Mutating a minibinder against an Oikopleura dioica lipocalin-family protein

The target is a lipocalin/cytosolic fatty-acid binding domain-containing protein from Oikopleura dioica.

Target sequence: MVPKEIQNLAATWKQTGQENIDKQLEAAGLGWAKRKIAVNLSTTVTFSFPDDDTFYVDFVTKVMSKKEKFSISKVTKHKNFLDEDVESELFVEDGHLVMVTKGGSPGEIRTVRIVEGDKLTIKTTVVKKNVTGIRTFERQK

Starting binder: SSIKEIIESLLEILDTILEEVFPIYIKIKSFFEKKKKKSKDDKKDKLEKKIDNLDKIFEKMVDMLEKIHDFLEKKEKEQ

Predicted complex (target, then binder):
Amino acid sequence: MVPKEIQNLAATWKQTGQENIDKQLEAAGLGWAKRKIAVNLSTTVTFSFPDDDTFYVDFVTKVMSKKEKFSISKVTKHKNFLDEDVESELFVEDGHLVMVTKGGSPGEIRTVRIVEGDKLTIKTTVVKKNVTGIRTFERQK
Amino acid sequence: SSIKEIIESLLEILDTILEEVFPIYIKIKSFFEKKKKKSKDDKKDKLEKKIDNLDKIFEKMVDMLEKIHDFLEKKEKEQ
């Protein structure tokens, strides 16, 4: 059963703002050109729970789209933004969905998804450098 | 002016190039995407190939600008 605390993530979310994304991307190893492109892109993300163990992420920008599938209970092997093999684990902390990604060149990445009504905040931290980037979103109907 | 000042100017030129080219790429891509939506199936395939080629050219340009920028930053630190 998908934890009740995170079921409200299931929606389409359109980006409304961002903070410190250039620094967070630099800390994560993204080169100058790709950082410049990324900070000027607006993101639409769709989350869903198709079954009791699956978290689906559909990420869309004007340049690219990507669909990712994560296990809620088990470690998921996938590719990071640098096309490196990484592993991600999901858990609930303080009523919020947390994803910890390990194995890539930036080291541990911690992603916290915080829903407050129709507002979503996604905080991405490069743990070893203690650099956090923030994106904010609004729930679409 | 010093070698460092020349390198800094070149880095600013690279910033300007990327900032001006990216919106142009998006405009051209959007034009082809709109034309593809209005087209019949055989023309959709041709337009999709044009979009793919545009994306590849842009990606190659981004990779090249990245390499030049990295080289210049390294040289700036050596000054």
């Amino acid at each position: 059963m998908v934890p009740k605390e995170i079921q409200n993530l299931a929606a389409t979310w359109k980006q409304t703002g961002q903070e410190n994304i250039d620094k967070q991307l630099e800390a994560a190893g993204l080169g100058w050109a790709k950082r410049k492109i990324a900070v000027n892109l607006s993101t639409t993300v769709t989350f869903s729970f198709p079954d009791d163990d699956t978290f689906y992420v559909d990420f869309v920008t004007k340049v690219m789209s990507k669909k990712e599938k994560f296990s809620i209970s088990k470690v998921t092997k996938h590719k990071n933004f640098l096309d490196e093999d990484v592993e991600s684990e999901l858990f609930v902390e303080d009523g919020h969905l947390v994803m910890v990604t390990k194995g890539g060149s930036p080291g541990e990445i911690r992603t916290v998804r915080i829903v407050e009504g129709d507002k979503l905040t996604i905080k991405t931290t490069v743990v070893k450098k203690n650099v956090t980037g923030i994106r904010t979103f609004e729930r679409q109907k | 002016s010093s070698i460092k000042e020349i390198i800094e100017s070149l880095l600013e030129i690279l910033d300007t190039i990327l900032e001006e080219v990216f919106p142009i790429y998006i405009k051209i891509k959007s034009f082809f995407e709109k034309k593809k939506k209005k087209s019949k199936d055989d023309k959709k395939d041709k337009l999709e190939k044009k979009i793919d080629n545009l994306d590849k050219i842009f990606e190659k340009m981004v990779d090249m600008l990245e390499k030049i920028h990295d080289f210049l930053e390294k040289k700036e630190k050596e000054q």

All structures and binding effects here are computed predictions, so experiments might tell a different story.

Step 1 applied D15E+F22I+V62L+H69T to the starting binder, the initial working design. Binder D15 had hydrogen-bonded to target W32 and lain against K36, and F22 had covered target I37, L41 and V63. Binder V62 had touched target I37, and H69 had touched W32. The predicted effect on binding was a large impairment. The variant had no reliable placement on the target, and no single mutation could be blamed.

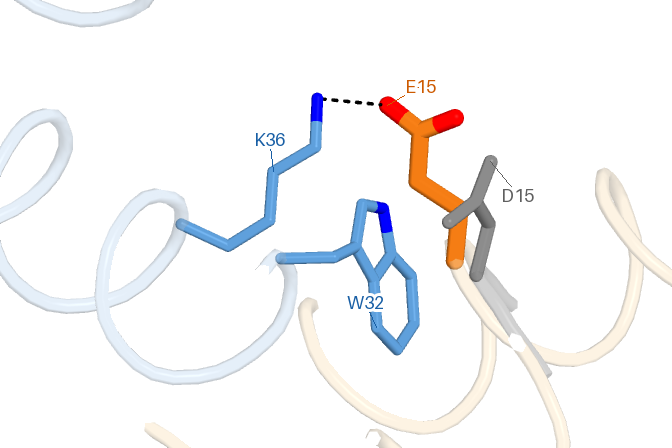
Binder D15E near target W32 and K36, with the old side chain gray, the new one orange and target residues blue. Throughout, dashed lines are the polar contacts of just the one model drawn; the text follows the consensus of the predictions, so the two can differ.

Step 2 was L14M+E19D+L65D+E66F. Binder L14 and L65 had flanked target W32, and E19 had formed a salt bridge with target K36. Binder E66 had rested against target G31, W32 and A33, hydrogen-bonding to the backbone of the latter two. In the model, this set made the binder far less sticky, with no dependable pose. Putting a charge beside the tryptophan and removing those backbone bonds were both plausible causes.

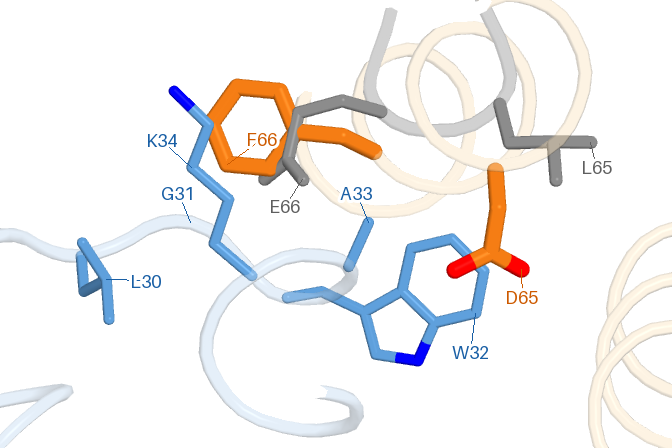
Binder E66F and L65D overlaid on the earlier pose, with target L30 through K34.

Step 3 tried L65F alone, replacing a leucine on the binder's second helix that leaned on target W32. It was flagged for a predicted loss of affinity. F65 still met W32, but binder D15 traded its hydrogen bond to W32 for a salt bridge with target K36, and E66 lost its snug fit against W32. The bulkier ring probably disturbed how its neighbors held the tryptophan.

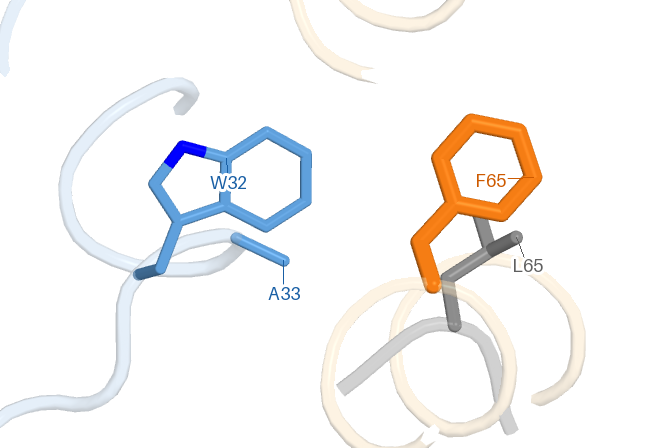
Binder L65F beside target W32 and A33.

Step 4 was L14R+D15S+F58W+E66K. Binder L14, D15 and E66 had all bordered target W32, while F58 had rested on target I37. A large impairment was predicted, and no convincing complex emerged. The new positive charges may have been unwelcome near target K34 and K36, and lysine cannot accept hydrogen bonds as glutamate does.

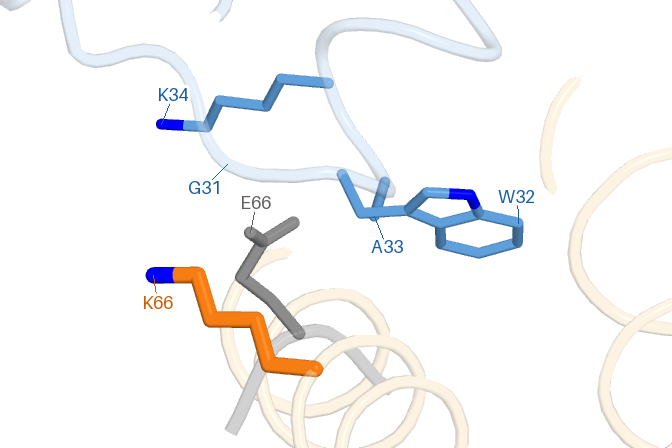
Binder E66K with target G31, W32, A33 and K34.

Step 5 was L14E+I26V+K29V+E66T. Besides L14 and E66 at target W32, it changed binder I26, which lay along target K62, and K29, which hydrogen-bonded to the backbone of target V63. The binder came out much less sticky in the prediction, and its position was uncertain. Threonine was probably too short to replace glutamate, though the other mutations may have mattered too.

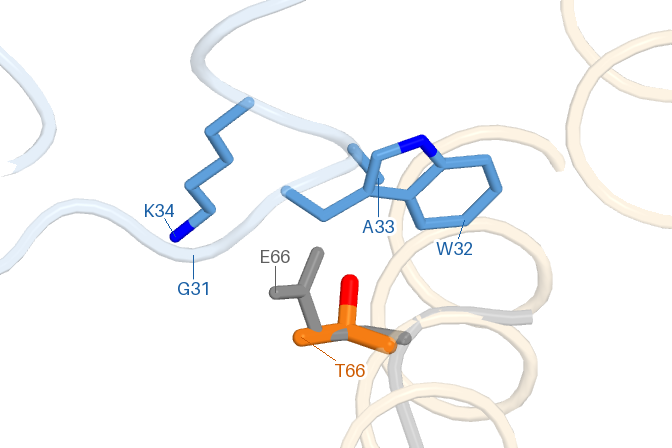
Binder E66T with target G31 through K34.

Step 6 tested E66L by itself, at the glutamate bonded to the backbone of target W32 and A33. The flag was for a large predicted affinity loss, with no trustworthy pose. Target W32 and A33 begin a helix, where backbone NH groups typically lack partners. Glutamate can cap such groups and leucine cannot, which likely explained how one mutation could cost so much.

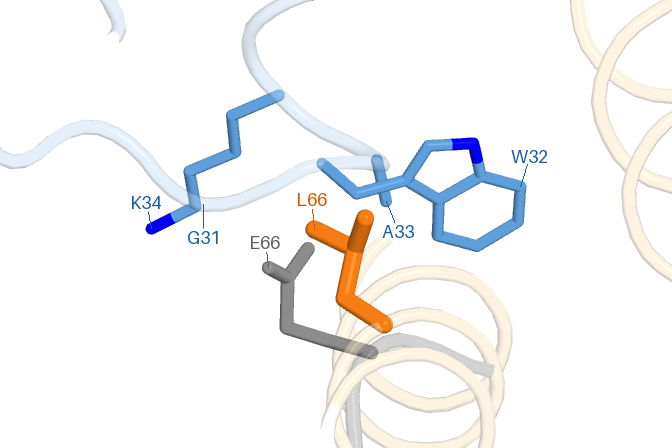
Binder E66L superimposed on the earlier pose, with target G31 through K34.

Step 7 was D15Y+F22N+K29I+H69L. Binder D15 and H69 had met target W32, F22 had covered target I37, L41 and V63, and K29 had bonded to the V63 backbone. Modelled binding was severely impaired, and the variant found no settled position. A polar asparagine facing that greasy patch was one suspect among several.

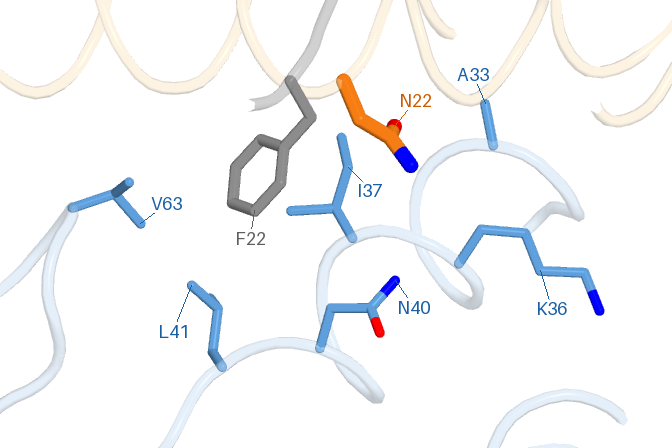
Binder F22N among target A33, K36, I37, N40, L41 and V63.

Step 8 was L14Q+L18F+K29M+E66A. Binder L18 had nestled among target W32, A33 and K36, with L14 beside W32, while K29 and E66 had bonded to the target backbone. These mutations were predicted to leave the binder far less sticky, without a credible pose. Losing the helix cap might have sufficed, and a phenylalanine at 18 may have added crowding.

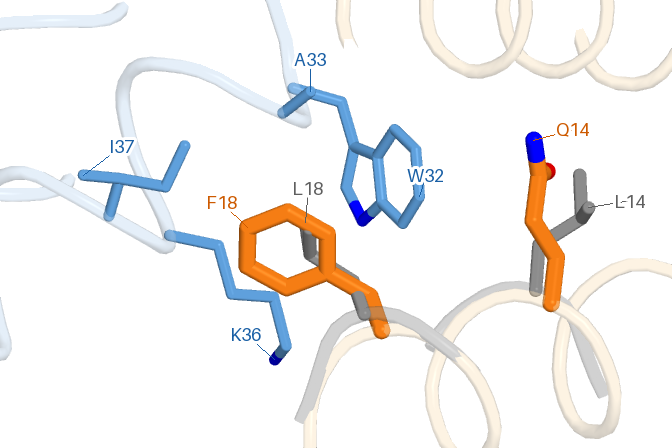
Binder L18F and L14Q overlaid on the earlier pose, with target W32, A33, K36 and I37.

Step 9 was E19N+F22V+Y25V+V62N. Binder E19 had paired with target K36, F22 and V62 had shared target I37, and Y25 had grazed target V63. The set was flagged for a large drop in predicted affinity. N19 only brushed K36, V22 kept just I37, V25 lost touch, and N62 skimmed target A33 and I37. Binder L65 also slipped off W32, and E66 off A33. New salt bridges, from binder D15 to target K36 and binder E59 to target K34, apparently could not make up for the thinner hydrophobic contact.

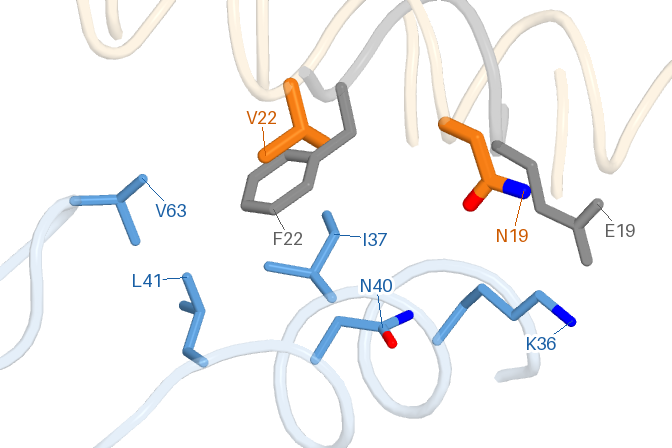
Binder F22V and E19N with target K36, I37, N40, L41 and V63.

Step 10 was Y25T, at the binder tyrosine that lightly touched target V63. The prediction was an impairment. T25 made no lasting contact with the target, although binder D15 gained a salt bridge with target K36. The tyrosine's reach toward V63 may have been worth more than its light touch suggested.

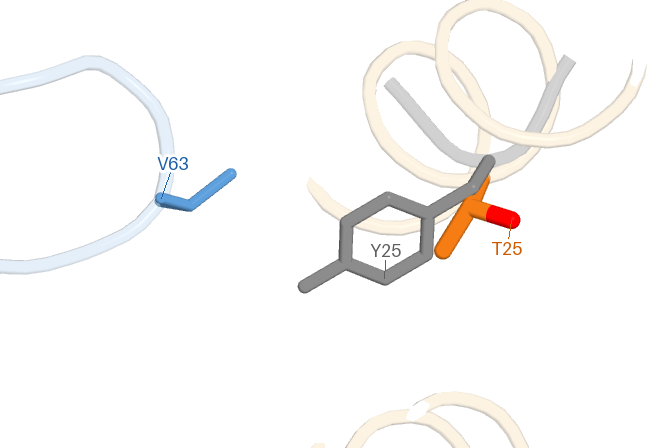
Binder Y25T near target V63.

Step 11 was F22L, at the first-helix phenylalanine covering target I37, L41 and V63. It rendered the modelled binder stickier, and this became the working design. L22 kept I37 and L41, while binder Y25 settled against V63. Leucine plausibly stayed large enough to cover the patch while making room for the tyrosine. Isoleucine, valine and asparagine had appeared here only alongside other mutations, so their own effects remained unknown.

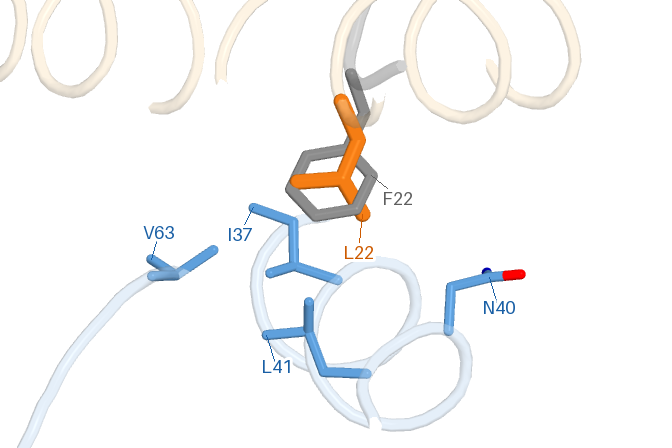
Binder F22L with target I37, N40, L41 and V63.

Step 12 added E66Y to that design, replacing the glutamate bonded to the backbone of target W32 and A33. The flag was for a steep predicted affinity loss, and the complex could not be placed reliably. Tyrosine can hydrogen-bond, but its long, rigid ring probably could not bring the hydroxyl to the right spot.

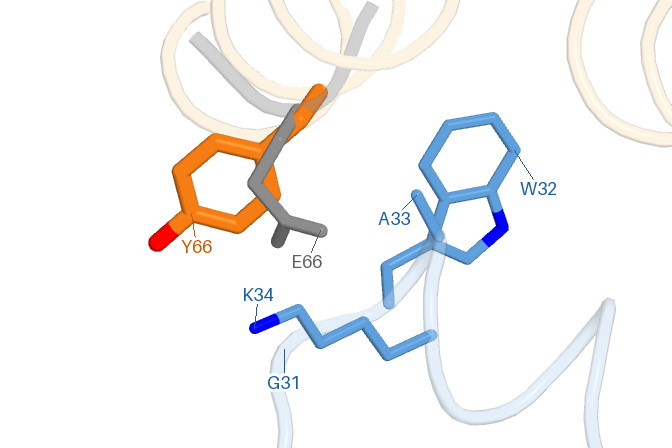
Binder E66Y with target G31 through K34.

Step 13 was D15L+F31D+E66Q+K77R. In the working design, binder D15 had a hydrogen bond to target W32 and a salt bridge with K36, and E66 capped the target helix. Binder F31 and K77 had no regular target contact. The predicted result was an improvement, and the whole set was carried forward.

L15 lay against target W32 and K36, and Q66 kept the backbone bonds to W32 and A33, while D31 and R77 stayed clear of the target. Binder E19 lost its salt bridge and contact with K36, and K29 lost its bond to target V63. Glutamine's amide oxygen could evidently do the capping without a charge, and leucine may have suited the tryptophan ring and lysine's hydrocarbon stem. No mutation was isolated, so the credit belonged to the set.

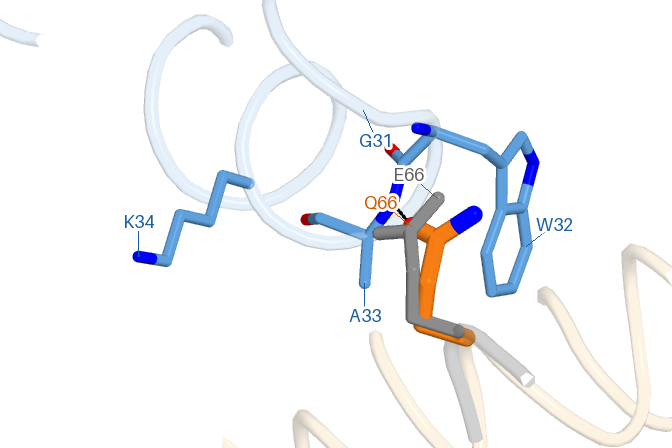
Binder E66Q with target G31, W32, A33 and K34.

Step 14 applied L14F+I26V+L65F+Q66E to the new working design. Binder L14 had rested on target W32 and L65 now only grazed it, while I26 lay along target K62 and Q66 capped the helix. The binder was predicted to be far less sticky. F14 made only glancing contact with W32, F65 pressed against it, and V26 retained K62. E66 bonded to the backbone of target W32, A33 and K34, and binder V62 gained contact with K34. These mostly fuller contacts did not explain the drop, although crowding around W32 would fit step 3.

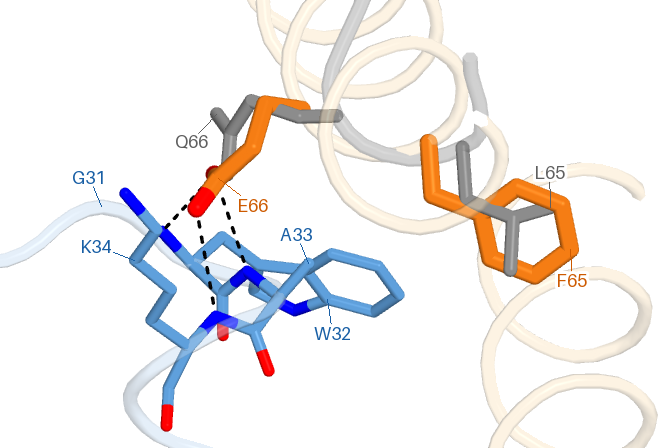
Binder Q66E and L65F with target G31 through K34.

Step 15 was L18S+I26Q+K29L+Q66L. Binder L18 had touched target W32, A33, K36 and I37, I26 had met target K62, K29 had skimmed target V63, and Q66 had supplied the cap. The computed effect was a major impairment, with no dependable pose. Removing both a central hydrophobic side chain and the cap was the likely reason.

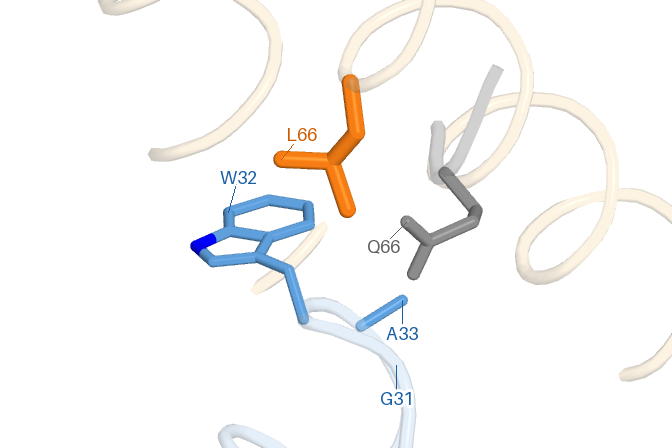
Binder Q66L overlaid on the earlier pose, with target G31, W32 and A33.

Step 16 was I26Y+K29L+V62S+Q66V. Binder I26 and K29 had faced the target loop at K62 and V63, binder V62 had touched target I37, and Q66 had bonded to the target backbone. The flag was for a large predicted affinity loss, and the binding position was unresolved. Valine could not cap the helix, and serine probably offered I37 little.

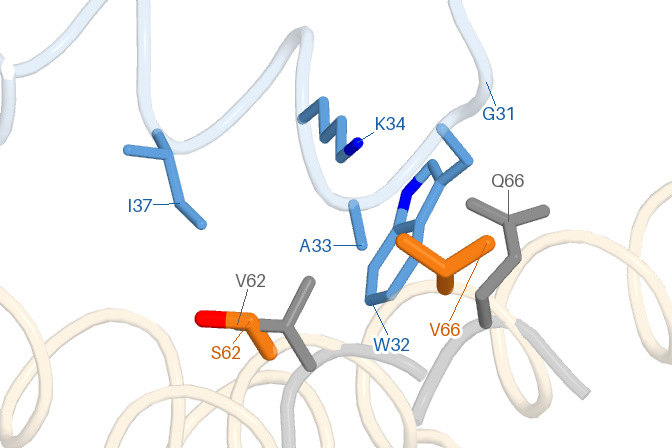
Binder Q66V and V62S superimposed on the earlier pose, with target G31 through K34 and I37.

Step 17 was D55L, at a second-helix aspartate with no consistent target contact. It made the modelled binder much less sticky, and no reliable pose remained. The contacts offered no explanation, though an effect on the binder's own fold was conceivable.

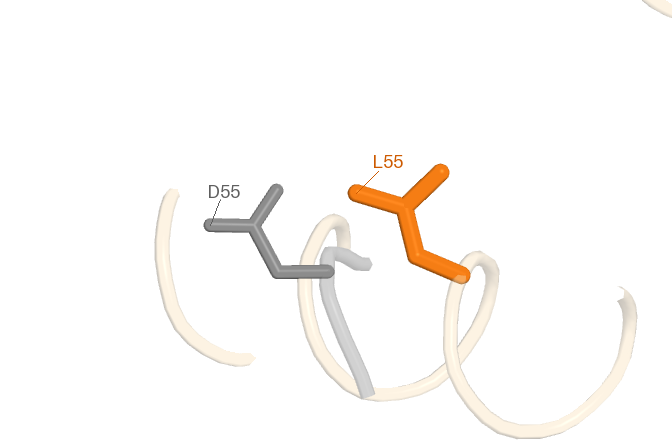
Binder D55L overlaid on the earlier pose, with no target residue close enough to be drawn.

The best design overall came from step 13 and carried D15L+F22L+F31D+E66Q+K77R. Its predicted binding was far better than that of the start, with a confidently modelled interface.

Final binder: SSIKEIIESLLEILLTILEEVLPIYIKIKSDFEKKKKKSKDDKKDKLEKKIDNLDKIFEKMVDMLQKIHDFLEKKEREQ

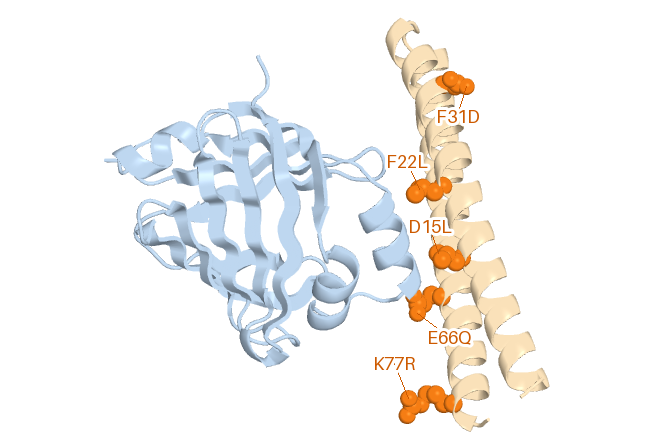
The final complex, with the target pale blue, the binder pale orange and side chains that differ from the start as orange spheres.

For this target, the predictions favor a mostly hydrophobic binder face with a precise polar anchor. The anchor is binder position 66, where glutamine or glutamate can bond to the backbone of target W32 and A33. Every variant with another residue there lost its pose, including the lone leucine and tyrosine mutations.

The best design surrounds target W32 with binder L14, L15, L18 and H69, and covers target I37 with L18, L22, F58 and V62. Leucine is favored over phenylalanine at both 22 and 65. Toward the edge, binder Y25 reaches target V63 and I26 lies along target K62. Salt bridges to target K36 appear dispensable.

The predictions argue against losing the cap, adding bulk at 65 or shortening Y25 to threonine. Less firmly, since those mutations came in groups, they discourage small or polar side chains at 14, 18, 22 and 62. They also favor keeping binder D55, even though it makes no regular contact with the target.